# Designing a nanobody against a GntR-type protein from Actinocatenispora

The target is an HTH gntR-type domain-containing protein from Actinocatenispora, and the sequence used here may be just one domain of it. The binding site combines loop residues near the N-terminus with a helical surface rich in charged and polar side chains.

Target sequence: MSIDPDAPEYAWQQLAALIEDRIAGGKYTRRLPSESSFSQEFGLARNTVRRAMEDLRERGLVVTIPQRGTFVKRDN

The binder is a nanobody (VHH) of 115 residues.

Starting sequence: QVQLVESGGGLVQAGGSLRLSCAASGFTINNQWIYWYRQAPGKEREWVAAILTLTGRTEYADSVKGRFTISRDNAKNTVYLQMNSLKPEDTAVYYCYVLFGGRYWGQGTQVTVSA

Predicted structure:
């Protein structure tokens, strides 16, 4: 899946879904790339990336630890 | 495989009501944004409503606020759209949509509102 600026959904929704898919597929198992790394990889504004990360946190898929980064959240 | 199947469409007089269902299979809806869109003939597809199934948080297009209600039943893996006070301009094919490892649209259900 790729980010499509002409798709009906917002870019942050697309990015959140892409990250979720990468977690499920095992690309991310512990620490996620930084927000700036995602911004560079996808050519997205930092606020867009931040909104995607907020969605992932709200849905309990990741946790952000200050000064440590964002990590895949385990269910157990 | 991910599949969405809409049902509940039909012909209704203005002022009437319909309830649409979106049955999901191939994934669990329990922590997803699920969307309703609609498309009238010759017009662009437009967003109608969305629900975050985990929390029940909802969003609505201005044109349907106060008339339409989106809901979910996670145990039945189904999302609903209750459409009240229907108007002729609500006539469209209604689609359920999820962005889950890919973009998945249902086949749509026709809603026709006669004057």
């Amino acid at each position: 899946m790729s980010i499509d600026p002409d798709a009906p959904e917002y870019a942050w929704q697309q990015l959140a879904a892409l990250i979720e898919d990468r977690i499920a597929g095992g690309k991310y198992t512990r620490r996620l790339p930084s927000e700036s790394s995602f911004s560079q990889e996808f050519g997205l504004a930092r606020n867009t990336v931040r909104r995607a990360m907020e969605d992932l946190r709200e849905r309990g898929l990741v946790v952000t630890i200050p000064q440590r980064g964002t990590f895949v959240k385990r269910d157990n | 495989q991910v599949q969405l199947v809409e049902s509940g469409g039909g012909l209704v007089q203005a002022g009437g009501s319909l309830r649409l269902s979106c049955a999901a299979s191939g994934f669990t809806i329990n922590n997803q944004w699920i969307y309703w869109y609609r498309q009238a003939p010759g017009k662009e597809r437009e967003w109608v409503a969305a629900i975050l199934t985990l929390t029940g948080r909802t969003e609505y297009a201005d044109s349907v606020k106060g008339r339409f209600t989106i809901s979910r039943d996670n145990a039945k893996n189904t999302v609903y759209l209750q459409m009240n006070s229907l108007k002729p301009e609500d006539t469209a094919v209604y689609y359920c949509y999820v962005l889950f490892g890919g973009r998945y649209w249902g086949q749509g259900t026709q809603v026709t509102v006669s004057a």

All structures and binding effects described here are computed predictions, and none is a measurement. Residues are numbered sequentially along each chain, with no antibody numbering scheme. Each candidate makes one swap in the running best, initially the starting design, and is compared with it.

## CDR3 and the target's N-terminal loop

Predicted affinity for the target after Arg103His is reduced. In the starting design, Arg103 of CDR3 lies against target Glu9 and forms a salt bridge with it, while hydrogen bonding to target Gln14 and the backbone of Ser2. Histidine is shorter and mostly neutral, so it probably cannot sustain this network, although the variant has no reliable pose to confirm that. Arg103 stays.

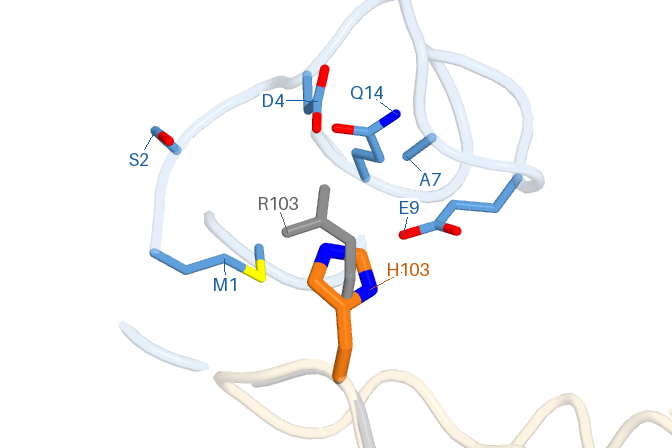
Arg103His laid onto the earlier pose, with the old side chain gray, the new one orange, and target Met1, Ser2, Asp4, Ala7, Glu9 and Gln14 blue. Here and below, any dashes link polar atoms that lie close in one sampled model; a bond that most other predictions lack is treated as absent in the text.

The Tyr97Leu candidate, modelled against the target, shows a gain in affinity. Tyr97 of CDR3 both touches target Glu9 and hydrogen bonds to it. Leucine keeps the packing but gives up the bond, and binder Leu99 loses its contact with target Gln14. These losses do not explain the gain; perhaps the smaller side chain fits more easily. Leu97 is carried forward in the new running best.

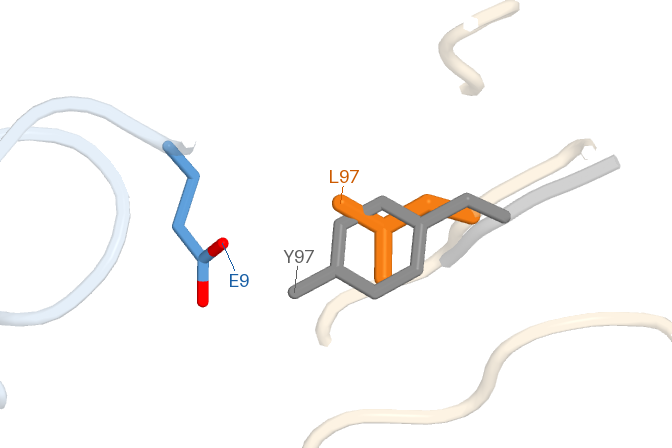
Tyr97Leu beside target Glu9.

With Arg103His now made alongside Leu97, the binder is predicted to bind far less readily. The arginine it replaces still has its packing and salt bridge with target Glu9 and its hydrogen bond to Gln14. Again the histidine variant cannot be placed with confidence. A loss in both backgrounds suggests that arginine's reach and charge matter here, and the swap is dropped.

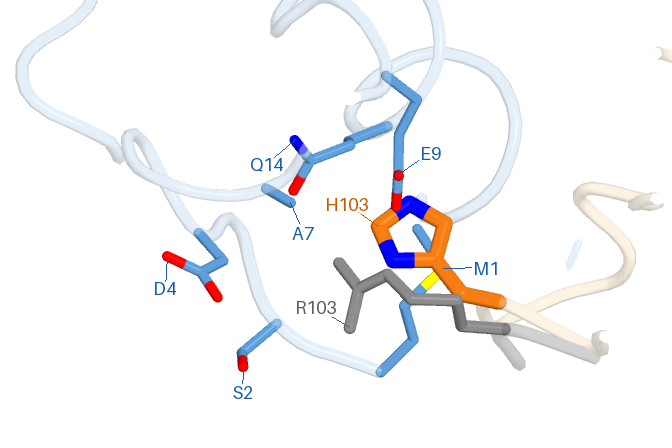
Arg103His laid onto the pose of the Leu97 design, with target Glu9, Gln14 and nearby N-terminal residues.

## The three CDRs along the helical surface

Predicted binding by the Arg57Val candidate falls far behind that of the running best. Arg57 of CDR2 makes a salt bridge with target Glu58 but also sits near the like charge of target Arg51. Valine would remove both attraction and repulsion, and its variant yields no dependable pose. The salt bridge plausibly outweighs the repulsion, and Arg57 is retained.

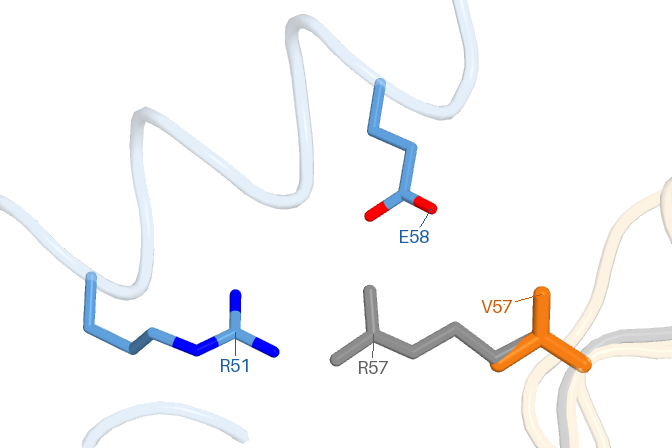
Arg57Val laid onto the earlier pose, near target Arg51 and Glu58.

Computed affinity after Leu99Arg is sharply reduced. In the running best, Leu99 of CDR3 nestles among target Met1, Glu9, Gln13 and Ala17. A long, charged side chain may be hard to accommodate there, even with a glutamate nearby, but the variant's placement is too uncertain to tell. The swap is discarded.

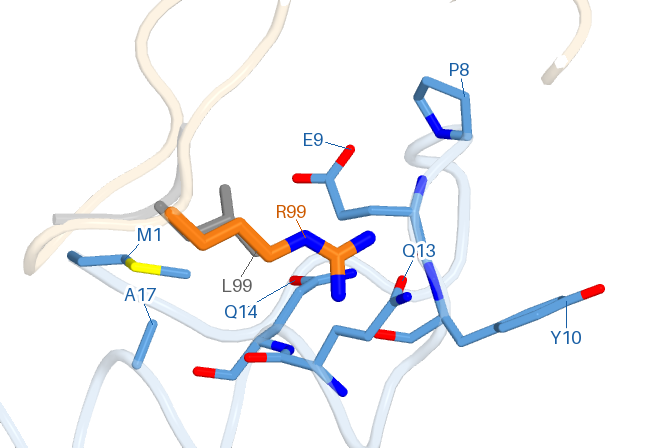
Leu99Arg laid onto the earlier pose, among target residues including Met1, Glu9, Gln13 and Ala17.

The Asn31Glu candidate shows a large predicted loss in affinity. Asn31 of CDR1 rests against target Arg59, hydrogen bonding to it through its own backbone and also bonding to the arginine's backbone. Glutamate might seem a natural partner for arginine, yet no trustworthy pose emerges. It is longer than asparagine and lacks the amide donor, which may spoil this close arrangement. Asn31 stays.

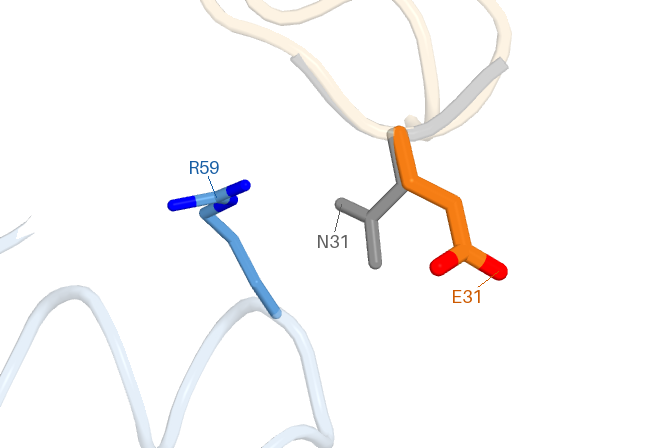
Asn31Glu laid onto the earlier pose, beside target Arg59.

Carrying Leu99Phe, the binder is expected to bind much less readily. This swap keeps a hydrophobic CDR3 residue where leucine meets target Met1, Glu9, Gln13 and Ala17, but it leaves the binding arrangement unresolved. Phenylalanine and arginine are both larger than leucine, so limited room is a reasonable inference from the pair. Leu99 is kept.

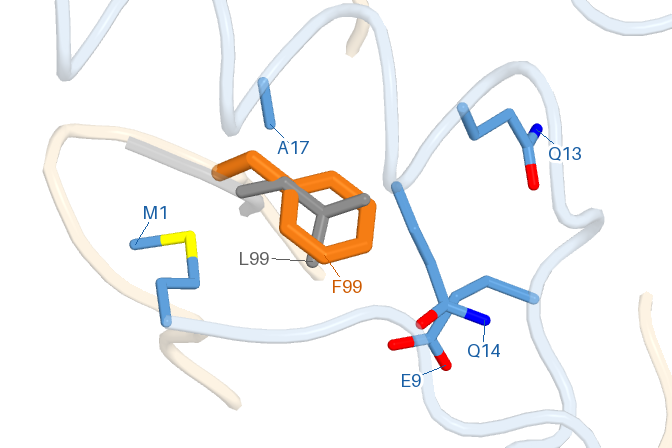
Leu99Phe with target Met1, Glu9, Gln13, Gln14 and Ala17.

Modelled binding by the Trp33Pro candidate trails that of the running best by a wide margin. Trp33 of CDR1 donates a hydrogen bond to target Asp55. Proline has no donor and also restricts the backbone, so it could both remove the bond and distort the loop. Without a credible pose, these effects cannot be separated. Trp33 remains.

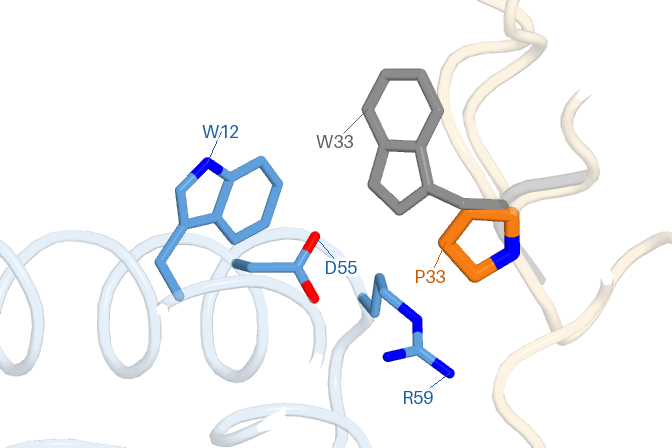
Trp33Pro laid onto the earlier pose, with target Trp12, Asp55 and Arg59.

Predicted affinity after Leu52His is greatly reduced. Leu52 of CDR2 leans against target Glu58 and Arg59. Charged residues have nonpolar stems that can support a leucine, and a polar, flat imidazole may suit them poorly. The variant has no well-defined pose in which to check this, and Leu52 stays.

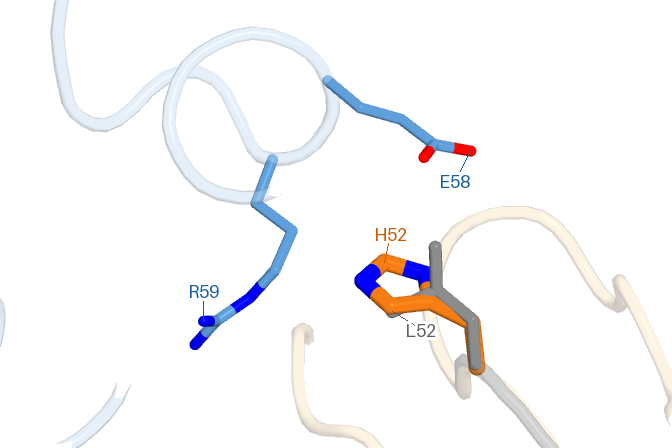
Leu52His laid onto the earlier pose, next to target Glu58 and Arg59.

## Around target Gln13 and Glu58

The Tyr35Ile candidate, modelled against the target, shows essentially no change in affinity. Tyr35 of CDR1 packs against target Gln13 and hydrogen bonds to it, whereas isoleucine only grazes it. Shedding the bulky ring may offset the lost bond. The running best keeps its tyrosine.

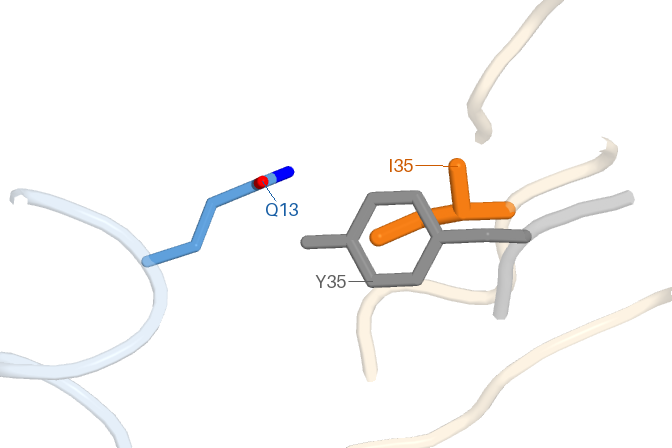
Tyr35Ile beside target Gln13.

With Tyr35Asn, the binder is predicted to bind far more readily. Asparagine gives up tyrosine's packing against target Gln13 but preserves a hydrogen bond to it. Elsewhere, the binder's framework Trp47 now meets target Tyr10, and binder Leu99 regains contact with target Gln14.

Taken with the isoleucine result, this suggests that a smaller side chain lets the surfaces settle together, with a net benefit when the hydrogen bond survives. Asn35 joins Leu97 in the running best.

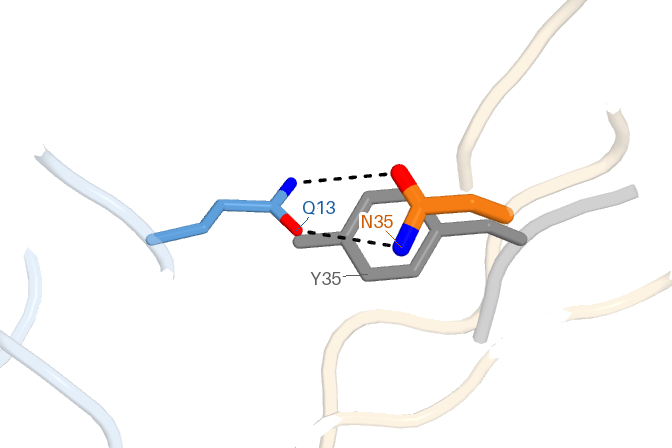
Tyr35Asn beside target Gln13.

Computed binding by the Thr55Asn candidate surpasses that of the running best. Thr55 of CDR2 scarcely reaches target Glu58, while asparagine forms a hydrogen bond with it. The amide carries its donor farther from the backbone than threonine's hydroxyl does, which probably closes the gap to the carboxylate. Asn55 is carried forward.

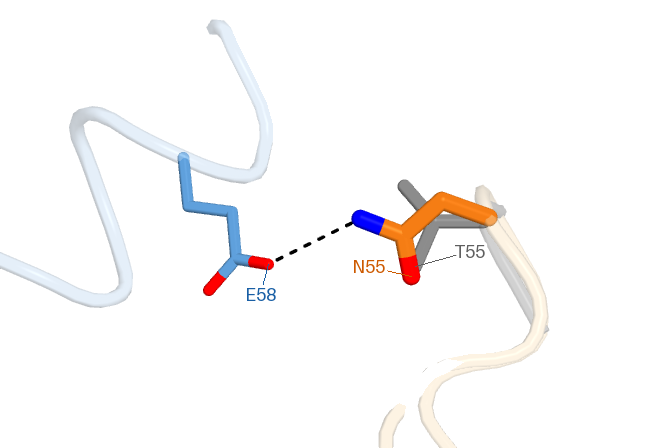
Thr55Asn beside target Glu58.

Expected affinity after Asn35Asp is strongly reduced. Binder Asn35 hydrogen bonds to target Gln13, but the aspartate variant adopts a different pose, with a salt bridge to target Arg22 instead. The two side chains are nearly the same size, so the likely cause is the added negative charge or the missing amide donor. A new salt bridge need not help when the binder moves to make it. Asn35 is retained.

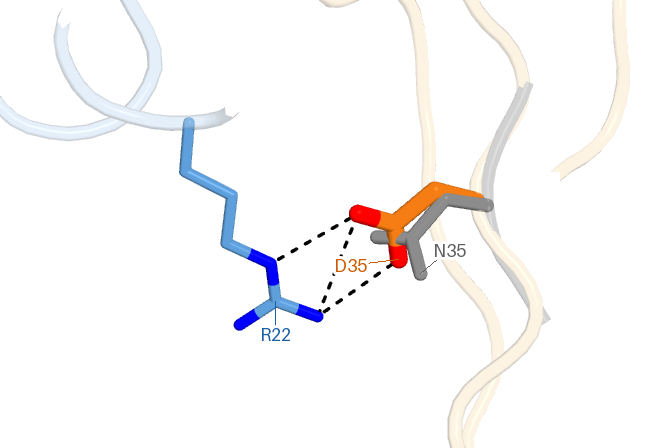
Asn35Asp with target Arg22, the old binder laid onto the new pose.

## Around target Asp21 and Arg51

The Gly101Pro candidate shows about the same predicted affinity as the running best. Gly101 of CDR3 brushes target Met1 and Asp21, and proline keeps only the faint contact with Asp21. Neighbouring binder Phe100 gains packing against target Glu20 and Asp21, but this brings no clear benefit. The swap is not adopted.

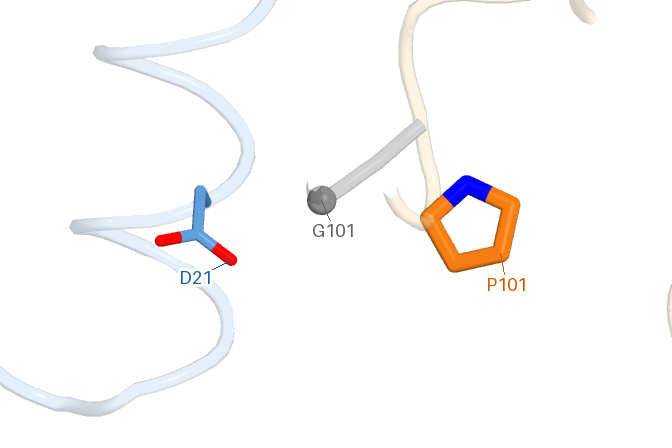
Gly101Pro near target Asp21.

Bearing Glu59Phe, the binder is expected to bind far less readily. Glu59 of CDR2 has only marginal contact with target Arg51. Phenylalanine finds no consistent partner on the target, and binder Trp47 loses its packing against target Tyr10. The glutamate may therefore contribute more than its light contact implies, through attraction to Arg51 or by helping to position Trp47. Glu59 stays.

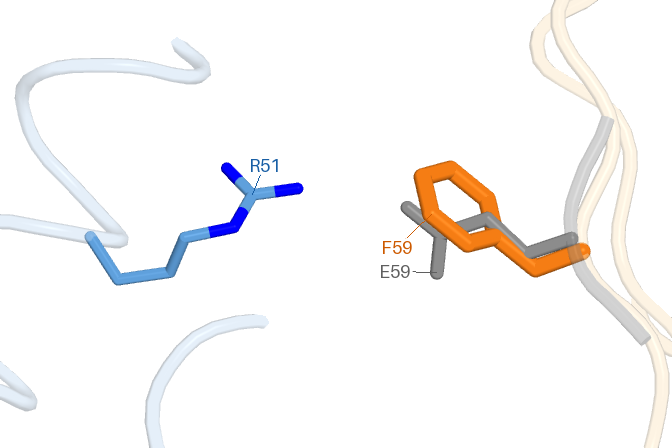
Glu59Phe near target Arg51.

Predicted binding by the Gly101Arg candidate exceeds that of the running best. Where glycine skims target Met1 and Asp21, arginine just reaches Asp21, and binder Phe100 gains contact with target Glu20. Proline also produces that Phe100 contact, so it is unlikely to explain the gain alone. Longer-range attraction to the target's acidic Glu20 and Asp21 is plausible, although no salt bridge appears. Arg101 is kept.

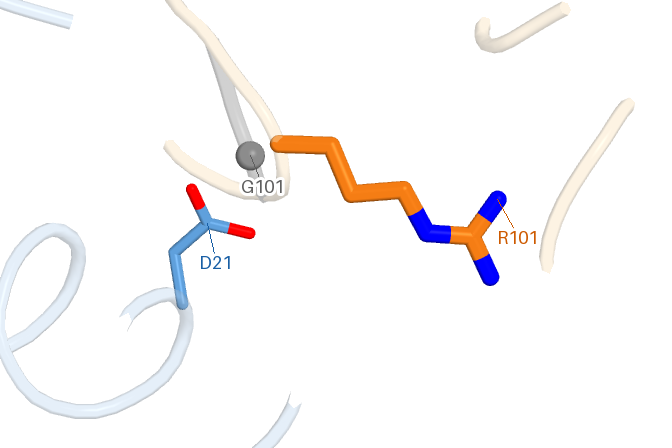
Gly101Arg near target Asp21.

## The whole interface

The overall best design is Tyr35Asn/Thr55Asn/Tyr97Leu/Gly101Arg. Its predicted binding is far better than that of the starting design, and its interface is modelled with confidence.

Final sequence: QVQLVESGGGLVQAGGSLRLSCAASGFTINNQWINWYRQAPGKEREWVAAILTLNGRTEYADSVKGRFTISRDNAKNTVYLQMNSLKPEDTAVYYCLVLFRGRYWGQGTQVTVSA

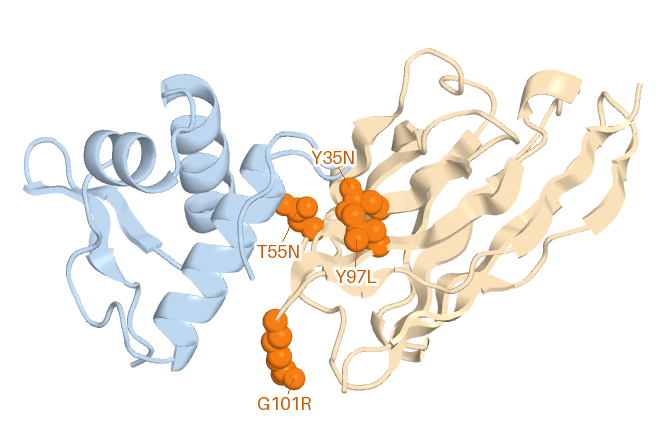
The final complex, with the target pale blue, the binder pale orange and the side chains that differ from the start as orange spheres.

The predictions favor a binder that complements this target's charges. Binder Arg103 pairs with target Glu9, Arg57 with target Glu58 and, in the final model, Glu59 with target Arg51. Arginine is also favored at binder position 101, near target Asp21.

They also favor hydrogen bonding groups of suitable reach: asparagines at binder positions 31, 35 and 55, facing target Arg59, Gln13 and Glu58 respectively, and Trp33 facing target Asp55. For packing, leucine is the preferred residue among those tried at binder positions 52, 97 and 99. Framework Tyr37, Trp47 and Trp105 cover the target loop from Pro8 to Tyr10, though no swap tests them.

The predictions argue against removing the binder's charges at 57, 59 or 103, placing acidic residues at 31 or 35, enlarging Leu99, or introducing histidine at 52 or proline at 33.